# A nanobody against an archaeal 4Fe-4S dicluster protein

The surface covered by this nanobody joins two stretches of its target, one near the start of the chain and one at its end, and mixes nonpolar side chains with charged ones. The target is a 4Fe-4S dicluster domain-containing protein from a Nitrososphaeria archaeon, possibly a single domain of it. All structures and outcomes here are computed rather than measured, and real binding may differ.

Target sequence: MFNNMVSQFLSMSTWRGVPREIIPWYPTVIDELCNGCQKCFRMCPTKVYEWNEEKSVPIVRDPLKCIVGCSNCANACPTKAIMFPPIEILSSFERF

Starting nanobody: EVQLVESGGGLVQAGGSLRLSCVASGIILSNHGMAWYRQPPGNERDWVATIVLDYTFYADSVKGRFTVSRDNAKNTLYLQMNSLEPEDTATYYCWDPRTEIWGQGTLVTVSS

Folding the sequences together gives this model.
Amino acid sequence: MFNNMVSQFLSMSTWRGVPREIIPWYPTVIDELCNGCQKCFRMCPTKVYEWNEEKSVPIVRDPLKCIVGCSNCANACPTKAIMFPPIEILSSFERF
Amino acid sequence: EVQLVESGGGLVQAGGSLRLSCVASGIILSNHGMAWYRQPPGNERDWVATIVLDYTFYADSVKGRFTVSRDNAKNTLYLQMNSLEPEDTATYYCWDPRTEIWGQGTLVTVSS
């Protein structure tokens, strides 16, 4: 009973039938460009970031929680310190 | 019809290197996202690396030591493994998400 529920939760870790873990869609932060504003950390709906209090920059703690195709944090970053792969990589994972 | 055949595994001393190959038939690998997985003895299959277009990505445990590459002329995916550790002991599989087919895998044993 519990095993079926846990298995169902694990199977929800896919994007269009592809395991989320093999899809490298998540932010890369260039610390040297970051101004410490915390917008990315505060806005991410799935809590991809943790905050480094000592250096005042975000840490990409849970990259696989990033919603595939979402780059809102990069768009909002005032210093353009956040990069994503080109969107075209996503079509290269489709099972069709 | 689709077949993925892994090779290049073997016994190697810690600190050593191996290059694994995955030869595909029945599909064309060019530019499509593909992954290497490994299954340590008695454990679940773990993701190792992904290649898509010209981009490569790695699990934290292998970053800086493993390099995935693709030779489209040979329809072959490679995994270069350097600075091997006993914890890298596993059966290694390549996988293309367009298929639900896994190969037989190739065993890598790293002795201390």

Numbering runs sequentially along each chain and follows no antibody scheme. All mutations are in the binder. Each candidate is compared with the parent sequence, the best design up to that point.

## V52L and F57Y

In the binder's CDR2, Val52 packs on target Pro24, Ile89 and Phe93, and Phe57 on Pro24 and Tyr26. The predicted binding call for V52L with F57Y is a large loss. No reliable pose emerges. Both mutations add bulk near Pro24, where room may be limited.

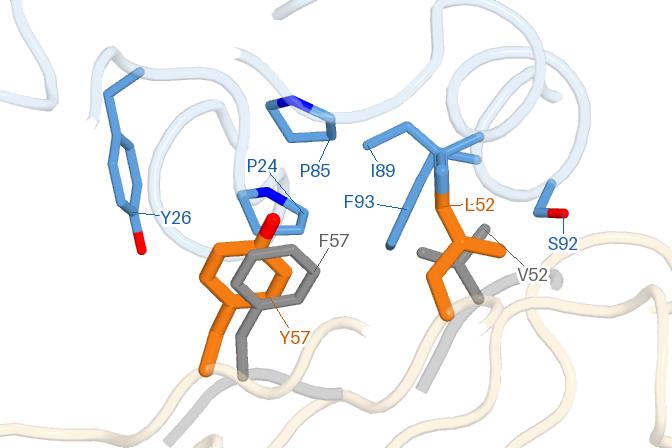
F57Y and V52L near target Pro24, Tyr26, Ile89 and Phe93, with old side chains gray, new ones orange and target residues blue. Throughout, dashed lines are the polar contacts of just the one model drawn; the text goes by what most predictions agree on, which may be fewer bonds.

## A35P, P97D and R98A

Ala35 of CDR1 rests on target Ile22. In CDR3, Pro97 meets Val18 and Ile22, while Arg98 grazes Glu94 and Arg95. A35P, P97D and R98A leave the nanobody a much weaker predicted binder, with no settled placement. Proline may disturb its strand, and aspartate brings charge to a nonpolar patch, but the three effects cannot be separated.

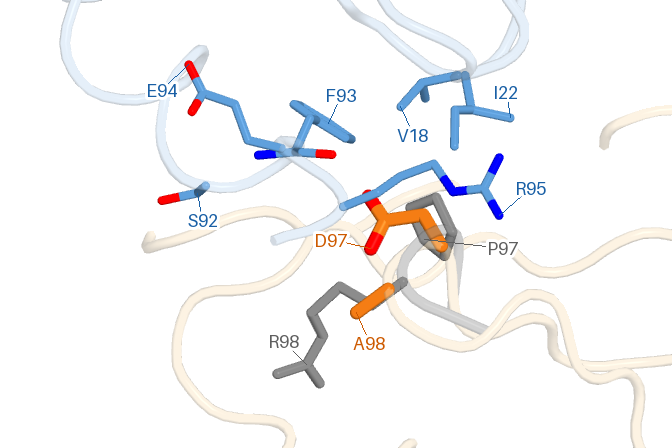
P97D and R98A, overlaid on the parent's pose, near target Val18, Ile22, Glu94 and Arg95.

## Y55F and E100K

Tyr55 of CDR2 lies against target Pro86 and Ile89, and Glu100 of CDR3 forms a salt bridge with Arg95. Under Y55F and E100K, the interface is expected to become far weaker. The pose is uncertain. One mutation removes a hydroxyl and the other reverses a charge, and it is unclear which matters.

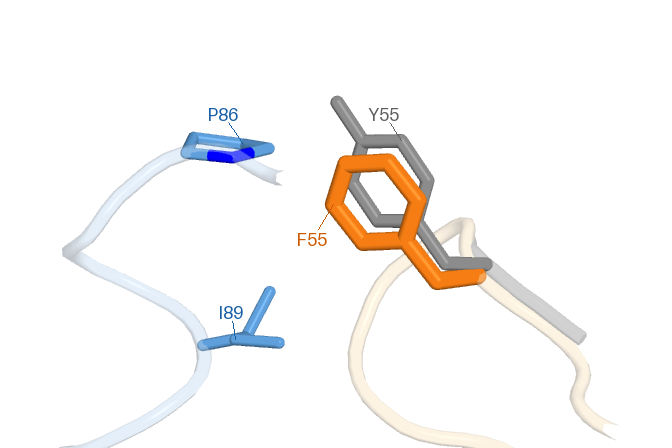
Y55F, overlaid on the parent's pose, beside target Pro86 and Ile89.

## G33L, V52W and W95I

Gly33 of CDR1 shares a backbone hydrogen bond with target Ser92, Val52 sits among Pro24, Ile89 and Phe93, and Trp95 of CDR3 covers Pro19 and Ile22. The G33L, V52W, W95I form is predicted to perform far worse than the parent sequence, and it cannot be placed reliably. Two small residues grow while a broad ring disappears, which probably spoils the fit.

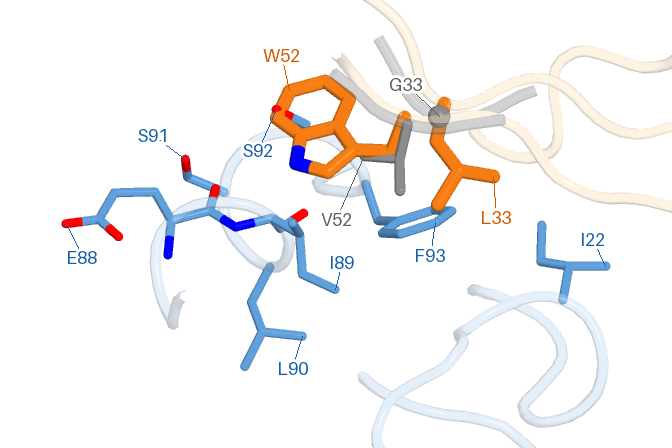
V52W and G33L, overlaid on the parent's pose, near target Ile22, Ile89, Ser92 and Phe93.

## L53E and Y55N

Leu53 of CDR2 touches target Glu88 and Ile89, and Tyr55 touches Pro86 and Ile89. The computed call for L53E with Y55N is a heavy loss, without a dependable pose. Both residues covering Ile89 turn polar, and the new glutamate may be repelled by Glu88.

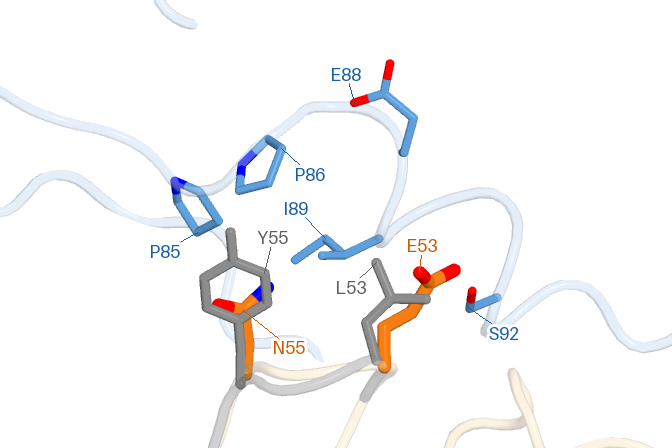
L53E and Y55N, overlaid on the parent's pose, near target Pro86, Glu88 and Ile89.

## V52I, L53F and R98Q

Val52 and Leu53 both lean on target Ile89, while Arg98 brushes Glu94 and Arg95. V52I, L53F and R98Q leave a far weaker binder in the prediction. Its position on the target is unresolved. Crowding around Ile89 is possible, as is a cost from losing the arginine.

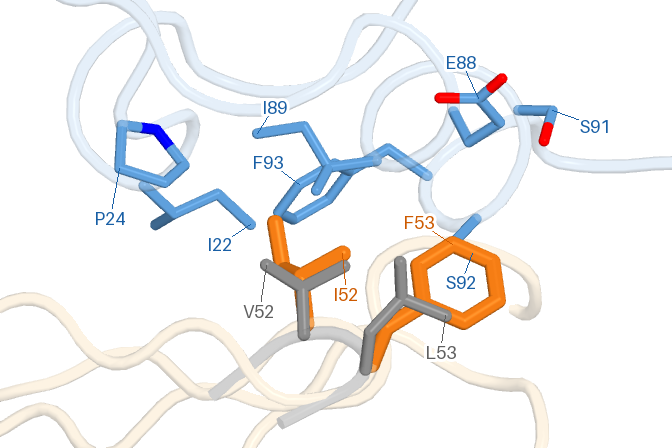
V52I and L53F, overlaid on the parent's pose, near target Pro24, Glu88, Ile89 and Phe93.

## F57P

The binder's Phe57 packs on target Pro24 and Tyr26. Under F57P, the interface is predicted to become stronger. Pro57 keeps only the Pro24 contact, while binder Tyr55 now also reaches Pro85. The smaller residue may let CDR2 settle differently against the target. This candidate becomes the parent sequence.

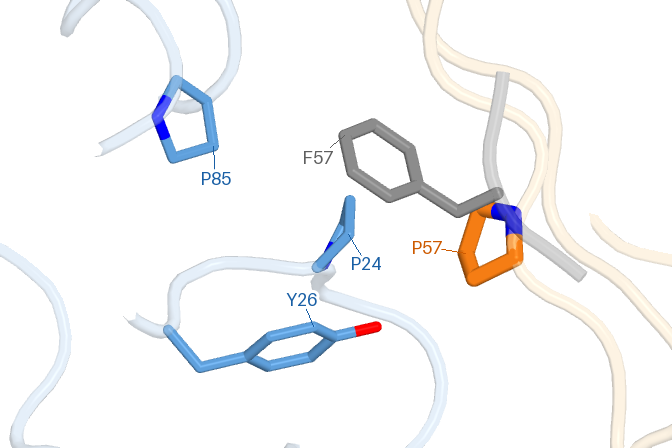
F57P beside target Pro24, Tyr26 and Pro85.

## R98N and E100D

Binder Arg98 now packs against target Arg95, the salt-bridge partner of Glu100. The R98N, E100D form is expected to perform much worse than the parent sequence. No convincing complex forms in the model. Both side chains shorten and may no longer reach the target's tail.

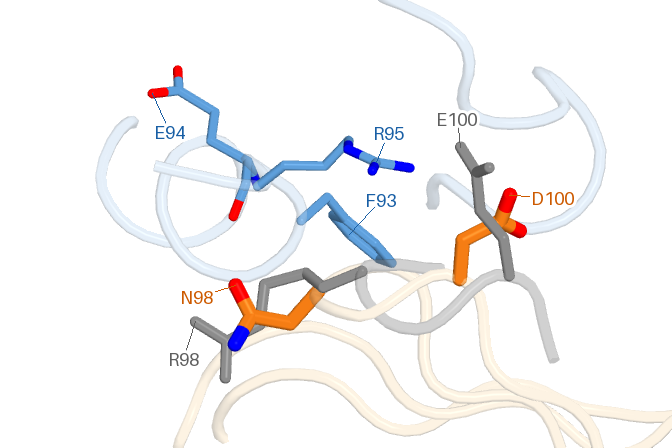
R98N and E100D, overlaid on the parent's pose, near target Phe93, Glu94 and Arg95.

## G33A and P97A

Gly33 bonds to the backbone of target Ser92, and Pro97 rests on Val18 and Ile22. The predicted call for G33A with P97A is a large loss, and the pose is unreliable. Both alanines alter backbone flexibility, but the contacts do not identify a cause.

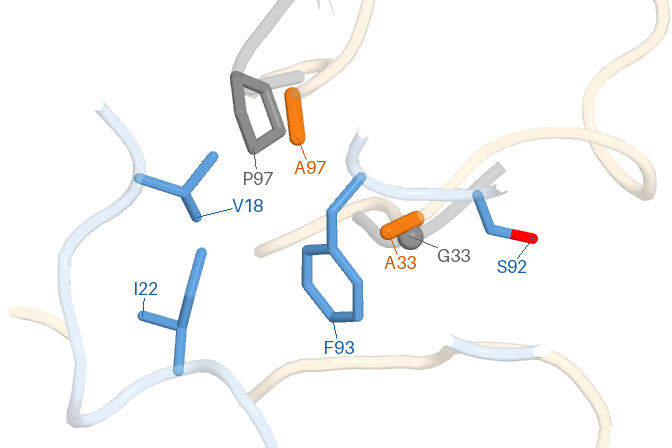
P97A and G33A near target Val18, Ile22, Ser92 and Phe93.

## L53V and R98L

Leu53 meets target Glu88 and Ile89, and Arg98 lies along Arg95. L53V and R98L leave the nanobody a far weaker modelled binder, with no trustworthy placement. Leucine lacks arginine's reach and polar tip, which may matter beside the charged tail, though the valine could also contribute.

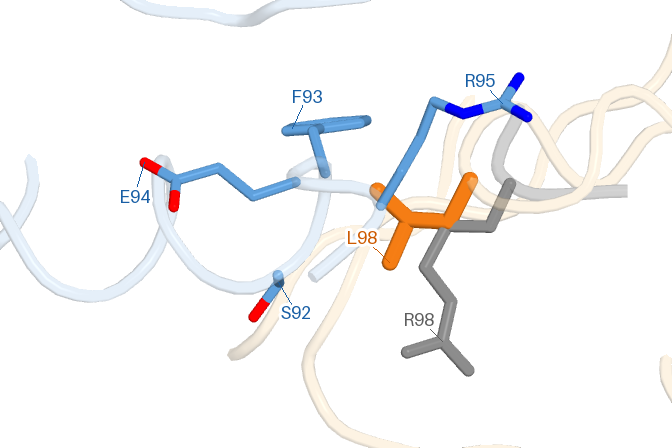
R98L, overlaid on the parent's pose, near target Ser92, Phe93, Glu94 and Arg95.

## P97L

The compact ring of binder Pro97 contacts target Val18 and Ile22. Under P97L, the interface is expected to become much weaker. The model finds no clear pose. Leucine is also nonpolar, so its greater size is a plausible cause.

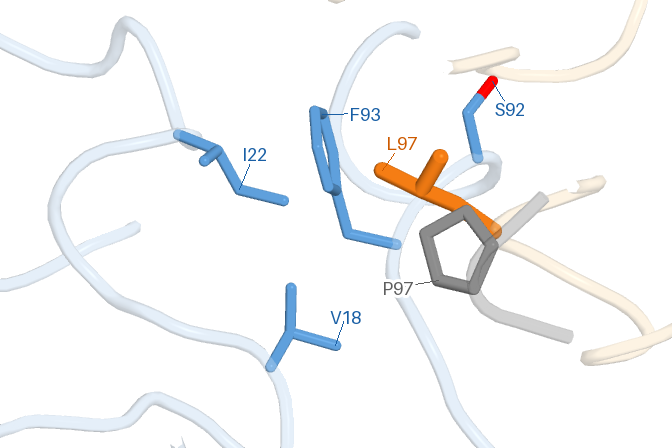
P97L, overlaid on the parent's pose, near target Val18, Ile22 and Phe93.

## R98Q

The binder's Arg98 packs on target Arg95. The R98Q form is predicted to perform far worse than the parent sequence, again without a reliable pose. This mutation stands alone, so arginine's length or charge appears to matter more than its modest contact suggests. It could also account for the loss with V52I and L53F.

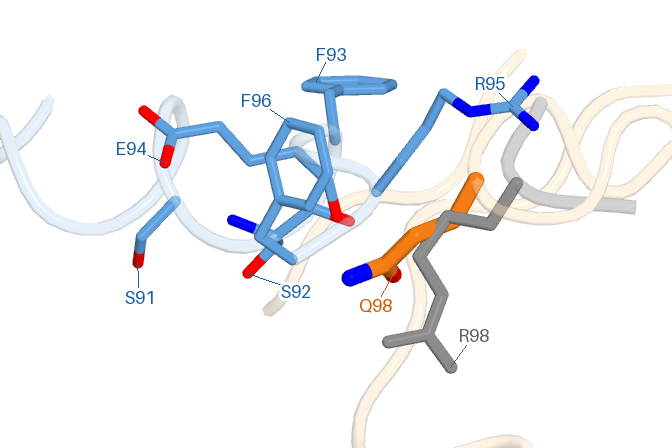
R98Q, overlaid on the parent's pose, beside the target's tail from Ser91 to Phe96.

## W95F and R98Y

Binder Trp95 covers target Pro19 and Ile22, while Arg98 adjoins the target's Arg95. The computed call for W95F with R98Y is a steep loss. The placement is uncertain. Losing the arginine may be sufficient, so the effect of the smaller ring at 95 remains unknown.

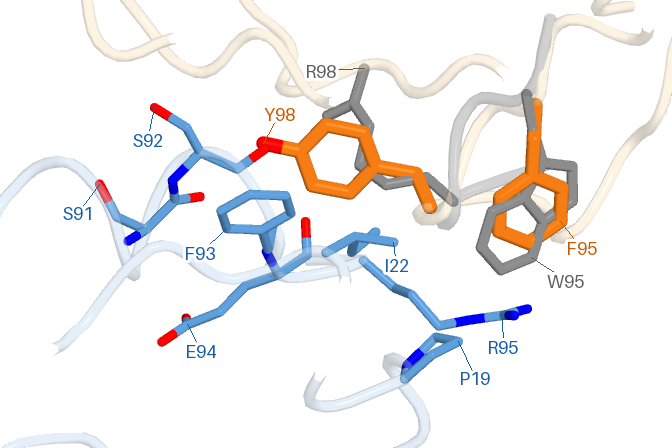
R98Y and W95F, overlaid on the parent's pose, near target Pro19, Ile22, Glu94 and Arg95.

## L53M and P57H

Leu53 packs on target Glu88 and Ile89, and Pro57 on Pro24. L53M and P57H leave the nanobody a stronger predicted binder. Met53 keeps the leucine's partners. His57 packs on Ile22, Pro24 and Tyr26 and forms hydrogen bonds with Tyr26 and the Glu21 backbone.

Elsewhere, binder Ala35 leaves Ile22 and framework Tyr37 loses its hydrogen bond to Glu21. The histidine's new bonds may outweigh these losses, although neither mutation is tested alone. Both pass into the parent sequence.

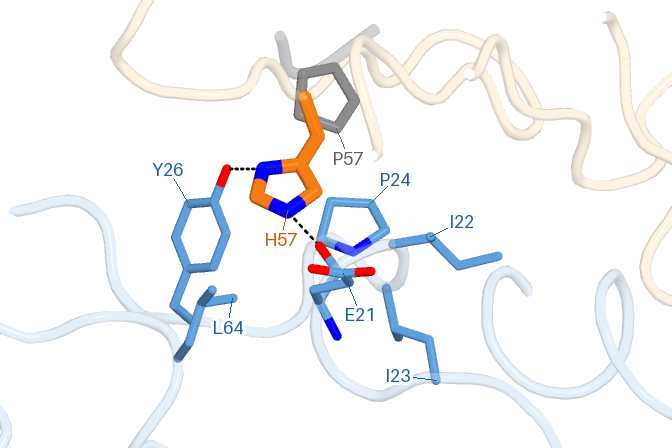
P57H among target Glu21, Ile22, Pro24 and Tyr26.

## G33A and M53P

Gly33 holds the backbone of target Ser92, and Met53 lies on Glu88 and Ile89. Under G33A and M53P, the interface is predicted to become far weaker. Ala33 keeps the hydrogen bond and adds packing on Ser92 and Phe93, but Pro53 only skims Ser92. Binder Val52 trades Pro24 for Ser92, and Pro97 loses a backbone hydrogen bond it had formed with Arg95. Proline's rigid backbone may distort CDR2.

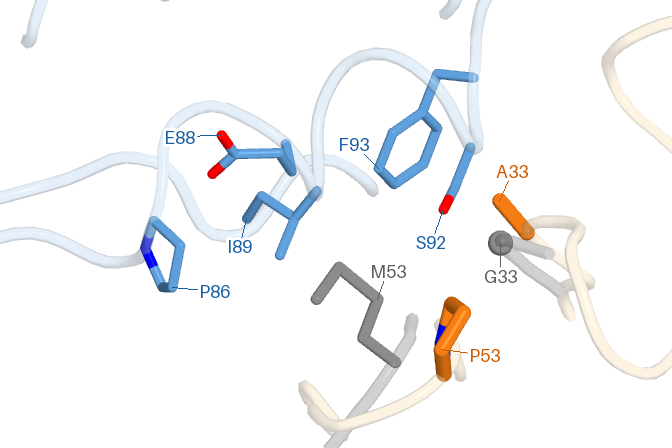
G33A and M53P near target Glu88, Ile89, Ser92 and Phe93.

## G33A, M53G and E100K

Gly33 again starts bonded to target Ser92, Met53 against Glu88 and Ile89, and Glu100 paired with Arg95. The G33A, M53G, E100K form is expected to perform about on a par with the parent sequence, which is retained.

Ala33 keeps its bond and packs on Ser92 and Phe93, while Gly53 makes no lasting contact. Lys100 gives up the salt bridge for a hydrogen bond to the backbone of target Gly17, and Pro97 loses its bond to Arg95. Gains and losses may cancel. Since alanine at 33 is tolerated here, proline at 53 is the likelier cause of the previous candidate's loss.

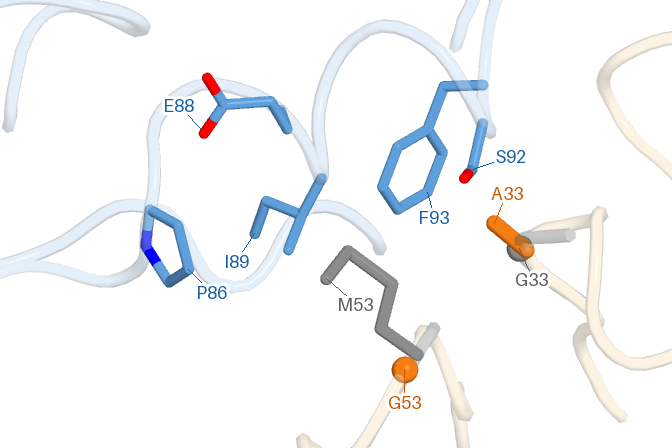
G33A and M53G near target Glu88, Ile89, Ser92 and Phe93.

## Y55V, H57T and P97S

Tyr55 covers target Pro85, Pro86 and Ile89. His57 contacts Glu21, Ile22, Pro24 and Tyr26, and Pro97 packs on Ile22 while its backbone bonds to Arg95. The predicted call for Y55V, H57T and P97S is a gain.

Val55 moves to Pro24. Thr57 retains the Pro24 packing and the hydrogen bond to Tyr26, and Ser97 packs on Phe93 while keeping the bond to Arg95. Binder His32, Arg98 and Thr99 all gain contact with the target's terminal Phe96. The smaller side chains may allow a closer fit around the tail, though no single mutation can be credited. All three enter the parent sequence.

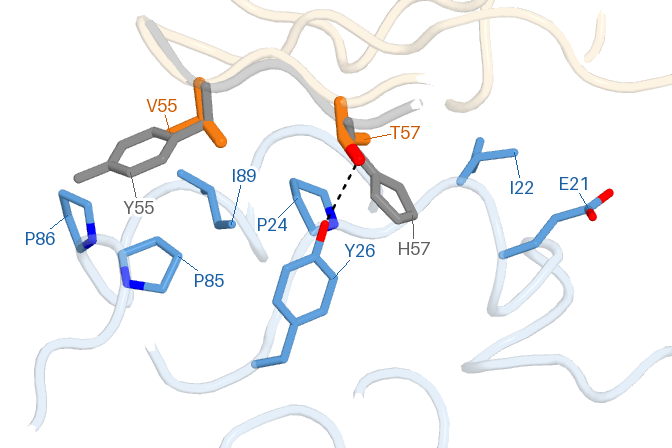
H57T and Y55V near target Pro24, Tyr26, Pro85, Pro86 and Ile89.

## H32S, V55R and S97I

His32 of CDR1 touches target Phe96, Val55 touches Pro24, and Ser97 engages Phe93 and the Arg95 residue beyond it. H32S, V55R and S97I leave a much weaker predicted binder with no dependable pose. Serine may uncover Phe96, arginine brings charge to a nonpolar contact, and isoleucine may crowd position 97, as leucine seemed to.

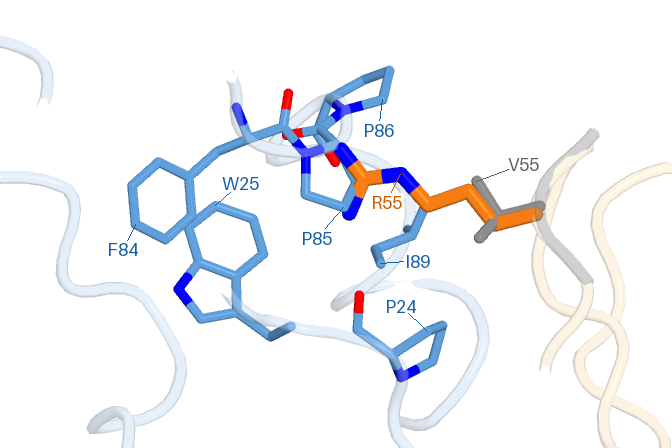
V55R, overlaid on the parent's pose, near target Pro24, Pro85, Pro86 and Ile89.

## What the target asks of a binder

The best design is the Y55V, H57T, P97S candidate, which differs from the start by L53M, Y55V, F57T and P97S. Its modelled interface is confident, and it is predicted to bind far better than the starting nanobody.

Final sequence: EVQLVESGGGLVQAGGSLRLSCVASGIILSNHGMAWYRQPPGNERDWVATIVMDVTTYADSVKGRFTVSRDNAKNTLYLQMNSLEPEDTATYYCWDSRTEIWGQGTLVTVSS

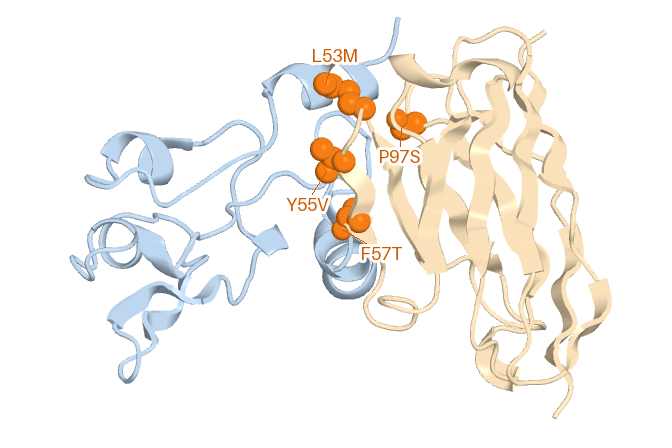
The final complex, with the target pale blue, the binder pale orange and side chains that differ from the start as orange spheres.

The predictions favor nonpolar cover for target Pro19, Ile22, Pro24, Ile89 and Phe93, supplied by binder Trp47, Val52, Met53, Val55 and Trp95. Hydrogen bonds locate this patch: Thr50 to the Ile22 backbone, Gly33 to the Ser92 backbone and Thr57 to Tyr26. Position 57 accepts varied shapes, and the better designs place a hydrogen-bonding side chain there.

At the target's tail, the predictions favor a small residue such as serine at 97 and, most clearly, arginine at 98. That arginine ends up packing on Ser92, Phe93, Glu94 and Phe96 and bonding to the Glu94 backbone, and every candidate lacking it fares far worse. His32 and Thr99 help cover Phe96. Glu100 pairs with Arg95, though this bridge is dispensable in one combination.

The predictions disfavor replacing Arg98, placing a large aliphatic side chain at 97 and, probably, introducing proline at 53. Enlarging Val52 or replacing Trp95 also looks risky, although those mutations appear only alongside others.